Biochemist: The target is an F-box associated domain-containing protein from Capsella rubella, possibly just one domain of it: MEGVNSEKRNGKVRCSFGYDPLGEQFKVLRITWLRKGTQEWLGEYHVLTLGTGNLSWRKIQCRILHYPLEDNGICINGVLYYPARLSTGKHTMVCFDVRSEKFFIANID

The starting design is a helical minibinder of 89 residues: MDEIDRLFAEFDEQLERAERTKDPKERERAIDQLAQQAKKEFKKLRKKMKKKKGSKEERRYLAQKFTEFFQSILRVIVKSEDDDDDDDN

This is the structural model for those sequences.
């Protein structure tokens, strides 16, 4: 019975939809962040690939701890772009390669 | 364009039926089958447009409509998973 009492979670969930044209896959990137303790929060990054016969979220790794400022980034040629806040507090544009499922920071002038 | 619009009207109707399915396992299966169908249709229509030398505008419209539909699927999936703990404070 005890499981869970999960502690109070003030988490936010942001989802963005992306298309991988080479693999012909539609994916959803879900980014959840939760406040843990008094000062910190944790980011979790999950991907769902649609239409595969098994709807199951997969946890993926991200070296650049961040969370999006809004839902539904823009997907261009297999790369999903969205504004995000880094753990440093800086705002930037994050890119997610839908095929490789890897994150990188876009240079914005 | 009319054919694309009719296709998505049918897809939207099927999604609404899946959303109203009460058994969670049956609802999940229906949603996944619908996503699989939509993915097959997207691939088929893209190939058809490539053969006809469809304009960039037509291909973008097709991609936009499928993106919107899959976003609708996402909303249904998230709503179903959050029924037990989707609380706004």
């Amino acid at each position: 019975m005890e499981g869970v009492n999960s502690e109070k979670r003030n988490g936010k969930v942001r989802c963005s939809f992306g298309y991988d044209p080479l693999g012909e896959q539609f994916k959803v990137l879900r980014i959840t962040w939760l406040r843990k303790g008094t000062q910190e929060w944790l980011g979790e990054y999950h991907v769902l690939t649609l239409g595969t016969g098994n709807l199951s979220w997969r946890k993926i790794q991200c070296r650049i701890l961040h969370y999006p400022l809004e839902d539904n980034g823009i997907c261009i040629n297999g790369v999903l772009y969205y504004p995000a806040r880094l753990s440093t507090g800086k705002h930037t544009m994050v890119c997610f390669d839908v095929r490789s499922e890897k994150f990188f920071i876009a240079n914005i002038d | 364009m009319d054919e694309i619009d009719r296709l998505f009207a049918e897809f939207d109707e099927q999604l609404e039926r899946a959303e109203r399915t009460k058994d969670p396992k049956e609802r999940e299966r229906a949603i996944d089958q619908l996503a699989q169908q939509a993915k097959k249709e997207f691939k088929k229509l893209r190939k058809k447009m490539k053969k006809k030398k469809g304009s960039k505008e037509e291909r973008r419209y097709l991609a936009q409509k499928f993106t919107e539909f899959f976003q609708s699927i996402l909303r249904v999936i998230v709503k179903s998973e959050d029924d037990d703990d989707d609380d706004d404070n």

Where is the site?

Structural biologist: It spans the target's strand residues Cys15, Phe17, Tyr19, Glu24, Gln25, Phe26, Val28, Arg30 and Leu48, and its loop residues Gly23, Leu50, Gly51, Gly53, Asn54, Leu55 and Trp57. All structures and binding outcomes here are computed, not measured.

Biochemist: What does Thr67Val/Ile77Val/Glu81Arg do, in the binder's third helix?

Structural biologist: The starting design has no reliable placement on the target, so the old residues have no assignable partners. The mutant ranks lower. It is also unplaced, leaving no contacts to explain why.

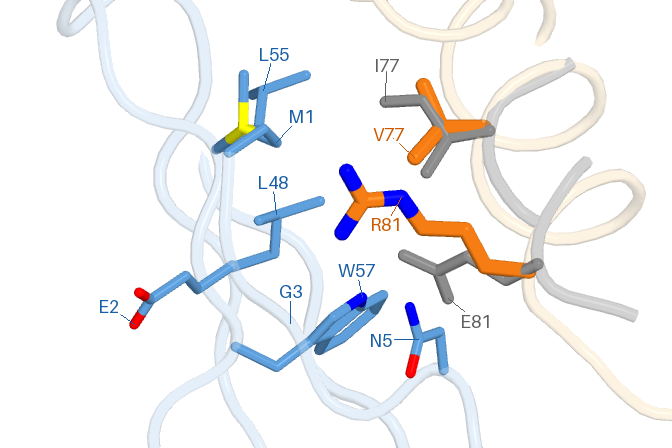
Glu81Arg and Ile77Val with target residues including Leu48, Leu55 and Trp57; old side chains are gray, new ones orange and target residues blue. Only one of the repeated predictions is pictured each time, with dashes for its possible hydrogen bonds; a bond that most other predictions lack is treated as absent in the text.

Biochemist: And Asp32Ala, in the second helix?

Structural biologist: Asp32 likewise has no known partner. The modelled interaction gets stronger, making this the running best. The binder now settles into place, with Ala32 against the target's Gly53, Asn54 and Leu55. A methyl group probably fits this close approach better than a carboxylate, which is costly to strip of water.

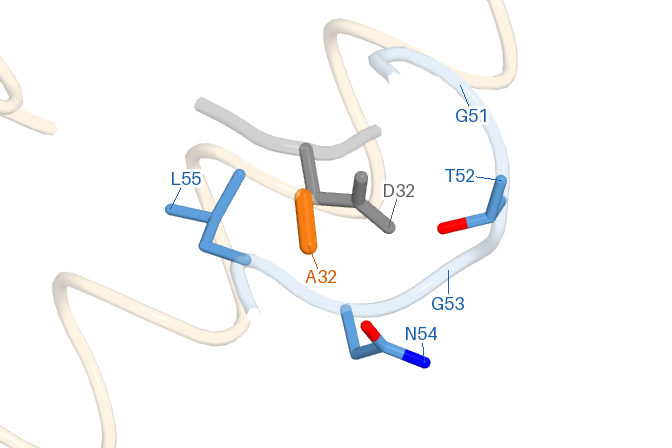
Asp32Ala with the target's Gly53, Asn54 and Leu55.

Biochemist: With Ala32 in place, what about Glu28Tyr?

Structural biologist: Glu28, a helical turn earlier, rests against the target's Leu55. This mutant ranks far lower. Its placement becomes uncertain; perhaps a rigid ring cannot fit where the flexible glutamate lies.

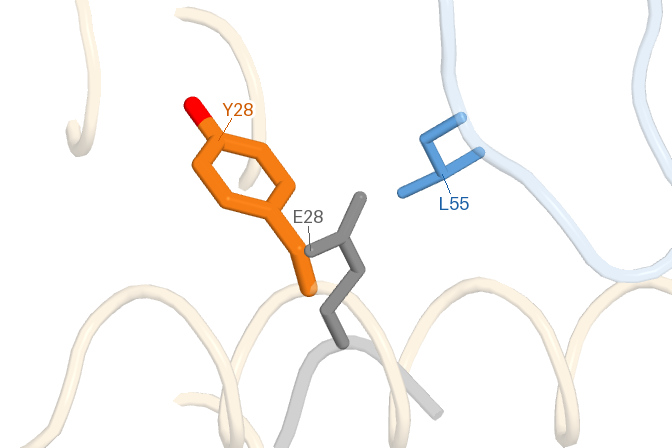
Glu28Tyr with the target's Leu55.

Biochemist: How does Ala35Leu/Gln71Asn/Glu81Lys fare?

Structural biologist: Ala35 grazes the target's Leu50 and Gly51, and Gln71 lies against its Phe17. Glu81 forms a salt bridge with the target's Arg30 and a hydrogen bond to its Trp57. The modelled interaction gets much weaker, with no dependable pose. Putting a positive charge beside Arg30 is a plausible cause, though crowding at 35 or shortening at 71 could contribute.

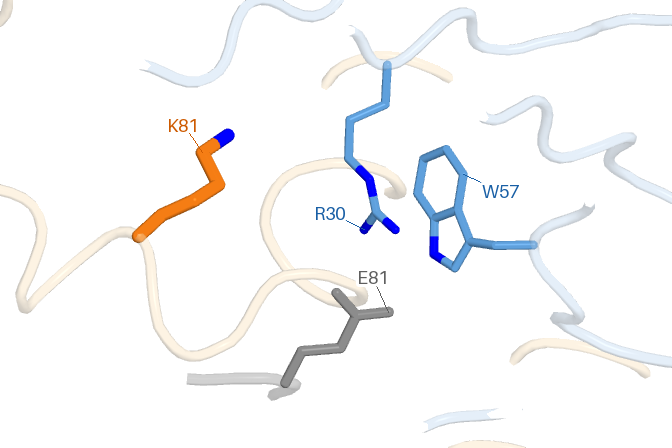
Glu81Lys with the target's Arg30 and Trp57, the mutant overlaid on the earlier design's pose.

Biochemist: Phe42Tyr adds only a hydroxyl. Does that matter?

Structural biologist: Phe42, in the second helix, packs against the target's Tyr19 and Phe26. The ranking is essentially unchanged, so the running best stays. Tyr42 keeps Phe26 but leaves Tyr19, while the binder's Val78 gains the target's Cys15. Either ring seems acceptable.

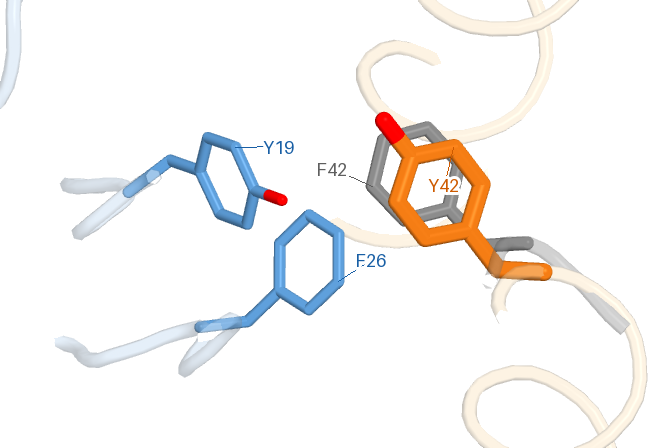
Phe42Tyr with the target's Tyr19 and Phe26.

Biochemist: What happens with Glu28Gln/Phe42Gly/Ile77Leu?

Structural biologist: Glu28 and Ile77 both touch the target's Leu55, and Phe42 meets its Tyr19 and Phe26. The mutant ranks much lower and cannot be placed reliably. Glycine removes the aromatic packing and tends to loosen helices, making it a suspect, but its effect is not isolated.

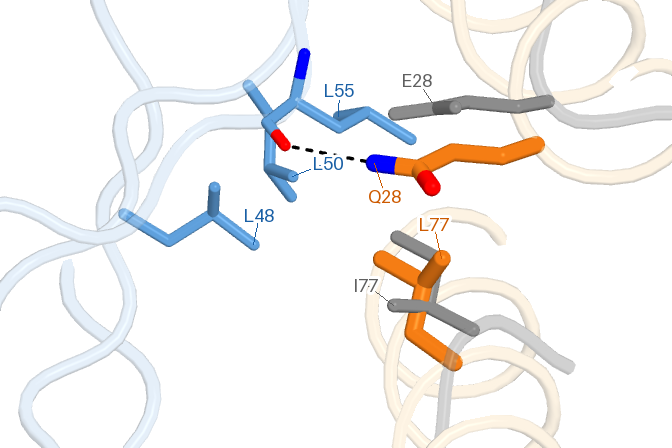
Ile77Leu and Glu28Gln with the target's Leu48, Leu50 and Leu55.

Biochemist: And Glu28His/Gln36Ala/Phe42Tyr?

Structural biologist: Besides those contacts of Glu28 and Phe42, this involves Gln36, which lies on the target's Gly51. The modelled interaction gets weaker, and the pose is uncertain. Since Tyr42 alone is neutral, suspicion falls on the other replacements, particularly another ring at 28.

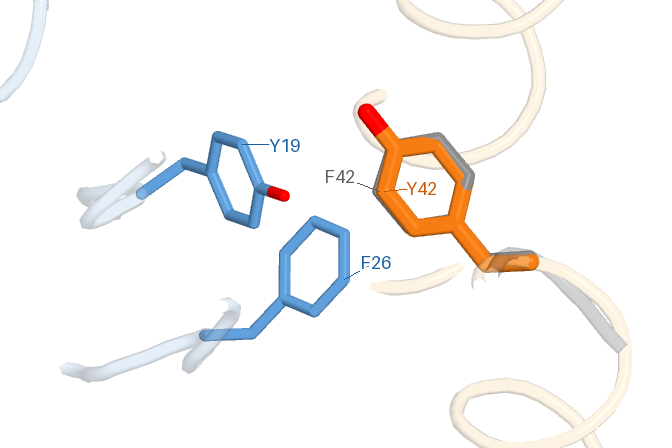
Phe42Tyr with the target's Tyr19 and Phe26.

Biochemist: What does Ala63Leu do?

Structural biologist: Ala63, in the third helix, has no consistent contact with the target. The mutant ranks far higher and becomes the running best. Leu63 reaches the target's Tyr19 and Phe26, probably covering nonpolar surface that alanine leaves exposed. That apparently outweighs losing a hydrogen bond from the binder's Arg46 to Tyr19.

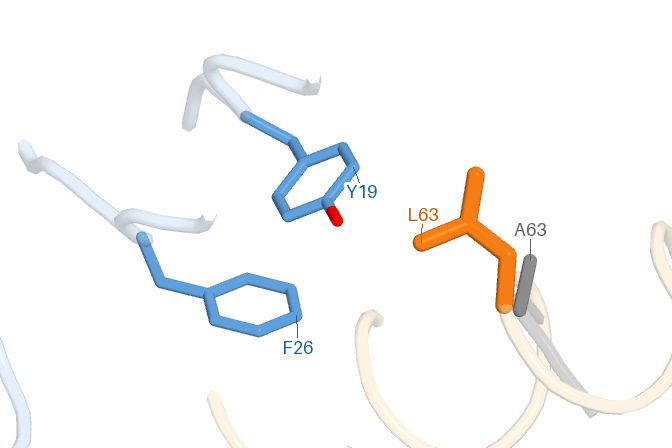
Ala63Leu with the target's Tyr19 and Phe26.

Biochemist: On that background, what about Gln36Ala/Lys43Arg/Gln71Lys?

Structural biologist: Gln36 touches the target's Gly51, Lys43 its Glu24, and Gln71 its Phe17. The modelled interaction gets stronger, and all three replacements carry forward. Ala36 and Lys71 keep the same partners, while Arg43 makes a salt bridge with Glu24 and hydrogen bonds to the backbone of the target's Gly23 and Glu24. Arginine's branched, hydrogen-bonding tip may explain the gain, though the credit cannot be divided.

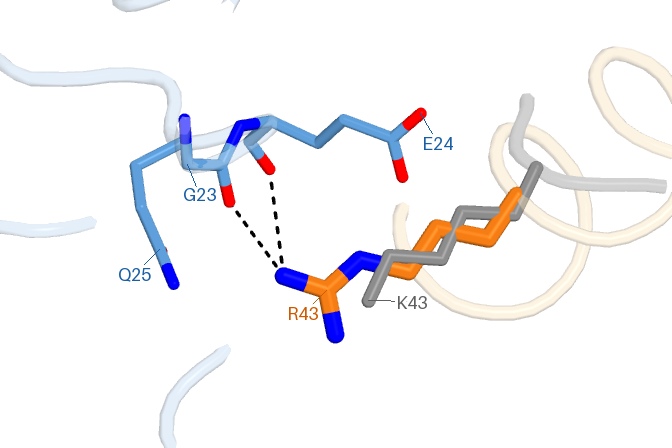
Lys43Arg with the target's Gly23, Glu24 and Gln25.

Biochemist: How about Phe42Ile/Phe70Val/Glu81Ala?

Structural biologist: Phe70, in the third helix, nestles among the target's Phe17, Phe26 and Leu50. Phe42 meets the target's Tyr19 and Phe26, and Glu81 its Arg30 and Trp57. This mutant ranks far lower, without a settled pose. Removing both rings and the salt bridge together probably takes away too much of the interface.

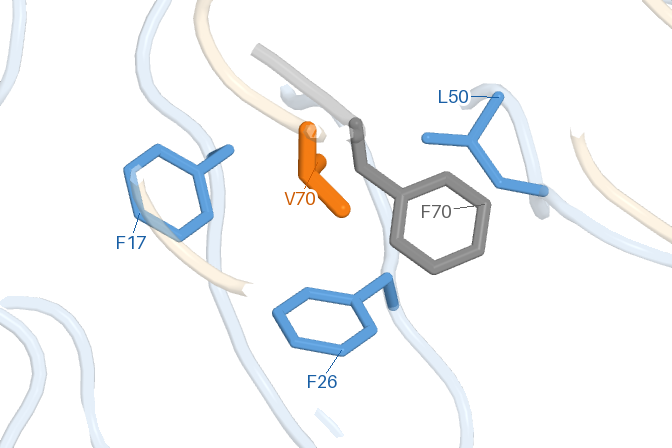
Phe70Val with the target's Phe17, Phe26 and Leu50.

Biochemist: And Ala32Ser/Phe70Ile/Ile77Val?

Structural biologist: Ala32 sits on the target's Gly53 to Leu55 loop, Ile77 on that same Leu55, and Phe70 in its nonpolar patch. The modelled interaction gets much weaker, and no clear placement emerges. Each replacement adds polarity or removes nonpolar bulk, so any could be responsible.

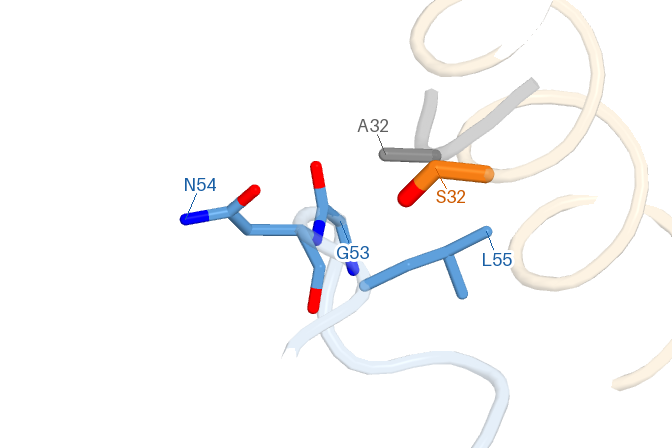
Ala32Ser with the target's Gly53, Asn54 and Leu55.

Biochemist: What does Leu63Asn show?

Structural biologist: Leu63 packs against the target's Tyr19 and Phe26. The mutant ranks lower. Asn63, like the original alanine, makes no lasting contact, suggesting that this position needs both reach and nonpolar character.

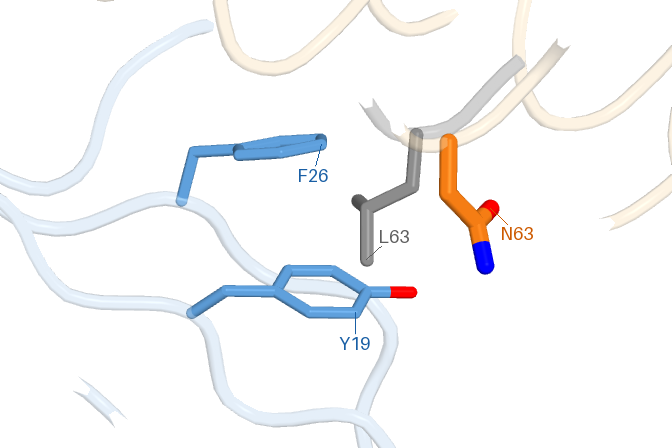
Leu63Asn with the target's Tyr19 and Phe26.

Biochemist: What comes of Lys39Tyr/Phe42Ile/Glu81Gln?

Structural biologist: Lys39, in the second helix, hydrogen-bonds to the target's Gln25 and lies against its Gly51. Phe42 and Glu81 have their usual aromatic and polar partners. The modelled interaction gets far weaker, leaving the pose in doubt. Glutamine cannot form the salt bridge and isoleucine lacks the ring, but their effects cannot be separated from tyrosine's.

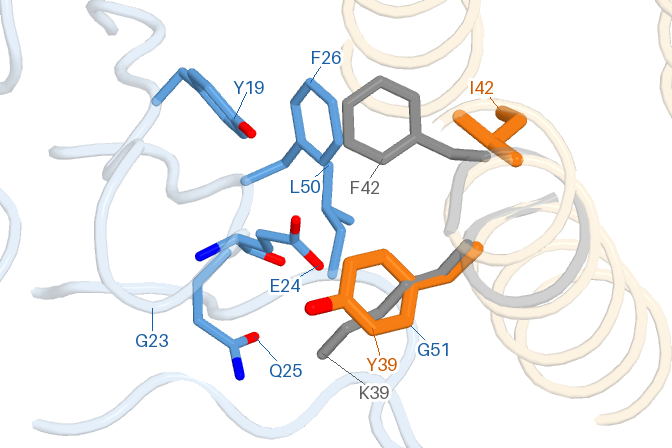
Lys39Tyr and Phe42Ile with the target's Tyr19, Gln25, Phe26 and Gly51, the mutant overlaid on the earlier design's pose.

Biochemist: And reversing a charge with Lys39Glu?

Structural biologist: Again the old partners are the target's Gln25 and Gly51. The mutant ranks much lower. Glu39 instead packs against the target's Phe26 and hydrogen-bonds to its backbone, while the binder's Arg43 loses its bond to the target's Gly23. A carboxylate may be unwelcome beside that ring and near the target's acidic Glu24.

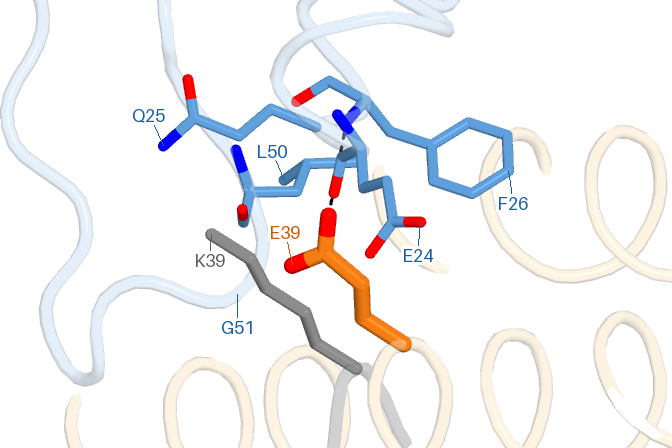
Lys39Glu with the target's Glu24, Gln25, Phe26 and Gly51.

Biochemist: How does Arg43Leu/Phe70Tyr/Lys71Thr compare?

Structural biologist: Arg43 bonds to the target's Gly23 and Glu24, Phe70 meets its Phe17, Phe26 and Leu50, and Lys71 lies along Phe17. The modelled interaction gets much weaker. Tyr70 keeps its partners, but Leu43 merely rests against Glu24, and Thr71 leaves Phe17 to brush the target's Asn72. The binder's Leu63 also loses the target's Tyr19. New contacts from the binder's Lys39, Phe66 and Leu74 apparently fail to compensate.

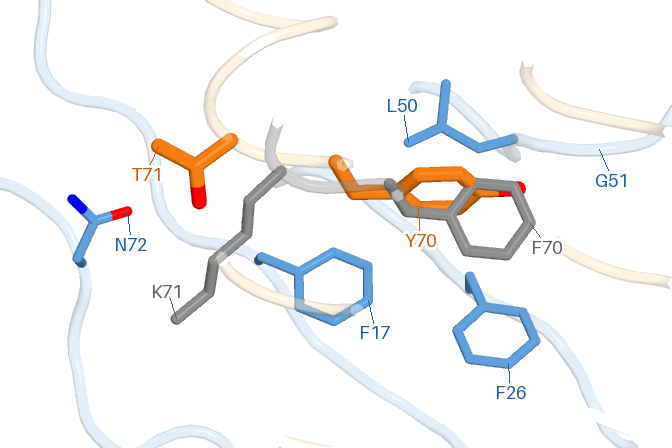
Phe70Tyr and Lys71Thr with the target's Phe17, Phe26, Leu50 and Asn72.

Biochemist: What about Lys71Phe alone?

Structural biologist: Lys71 packs against the target's Phe17. This mutant ranks far lower. The new ring meets the target's Asn72 instead of Phe17. A long, flexible side chain, such as lysine or glutamine, seems better able to follow Phe17's surface.

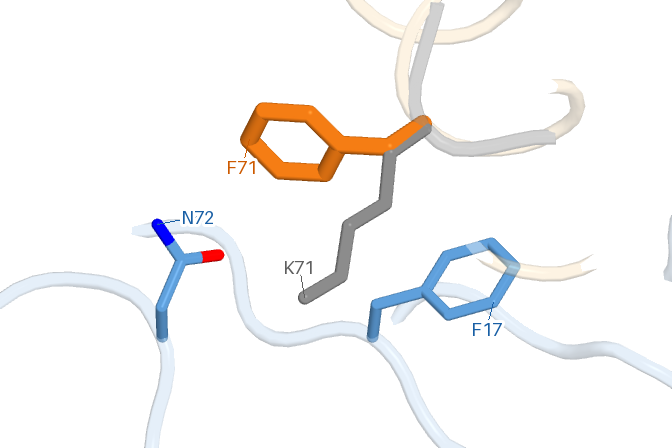
Lys71Phe with the target's Phe17 and Asn72.

Biochemist: And Lys39Pro/Phe70Leu/Asp82Gln?

Structural biologist: Lys39 contacts the target's Gln25 and Gly51, and Phe70 its Phe17, Phe26 and Leu50. Asp82, in the third helix, has no regular partner. The modelled interaction gets far weaker, with no trustworthy pose. Proline probably disrupts the second helix, and leucine may cover less than the ring does, though neither is tested alone.

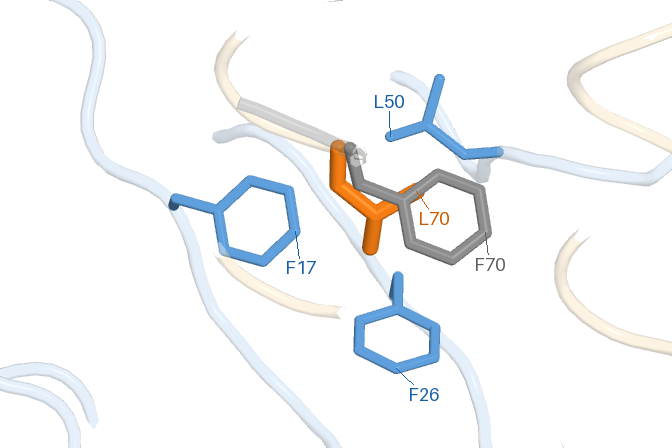
Phe70Leu with the target's Phe17, Phe26 and Leu50, the mutant overlaid on the earlier design's pose.

Biochemist: What does Lys39Leu/Thr67Ser/Val78Leu do?

Structural biologist: Lys39 has those same partners, Thr67 touches the target's Phe17, and Val78 makes no stable contact. The mutant ranks higher and becomes the running best. Leu39 packs against the target's Phe26 and Gly51, Ser67 keeps Phe17, and Leu78 reaches the target's Cys15. Added nonpolar packing plausibly outweighs losing the hydrogen bond to Gln25 and Arg43's salt bridge with Glu24, but no single replacement can take the credit.

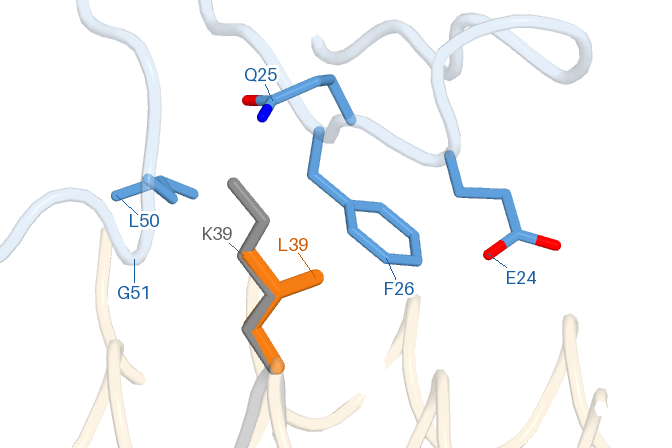
Lys39Leu with the target's Gln25, Phe26 and Gly51.

Biochemist: Which design is best overall?

Structural biologist: That one, carrying Asp32Ala/Gln36Ala/Lys39Leu/Lys43Arg/Ala63Leu/Thr67Ser/Gln71Lys/Val78Leu. It ranks far higher than the start, and its interface is predicted with confidence.

Its sequence is: MDEIDRLFAEFDEQLERAERTKDPKERERAIAQLAAQALKEFRKLRKKMKKKKGSKEERRYLLQKFSEFFKSILRVILKSEDDDDDDDN

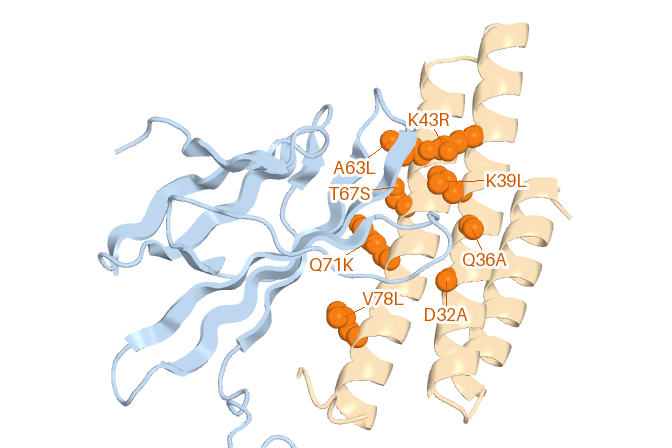
The final complex, with the target pale blue, the binder pale orange and side chains that differ from the start as orange spheres.

Biochemist: So what does this target want from a binder?

Structural biologist: The predictions favor nonpolar side chains over the target's Phe17, Tyr19, Phe26 and Leu50. The binder supplies Leu39, Leu63, Phe70 and an aromatic ring at 42, with Ser67 and a flexible Lys71 alongside Phe17. Its Leu74 and Leu78 extend the packing to the target's Val28 and Cys15.

Against the target's Gly51 to Leu55 loop, they favor a small nonpolar residue at binder position 32, and alanine also fits at 36. The binder's Glu28, Ile31 and Ile77 gather around Leu55. Polar contacts complete the interface: Arg43 bonds to the backbone of the target's Gly23 and Glu24, and Glu81 pairs with its Arg30 and Trp57.

The clearest things the predictions disfavor in the binder are aspartate at 32, glutamate at 39, a short or polar residue at 63, and a large ring at 28 or 71. Replacing Phe70 or Glu81, or removing the ring at 42, also looks risky, although that evidence comes only from combined replacements.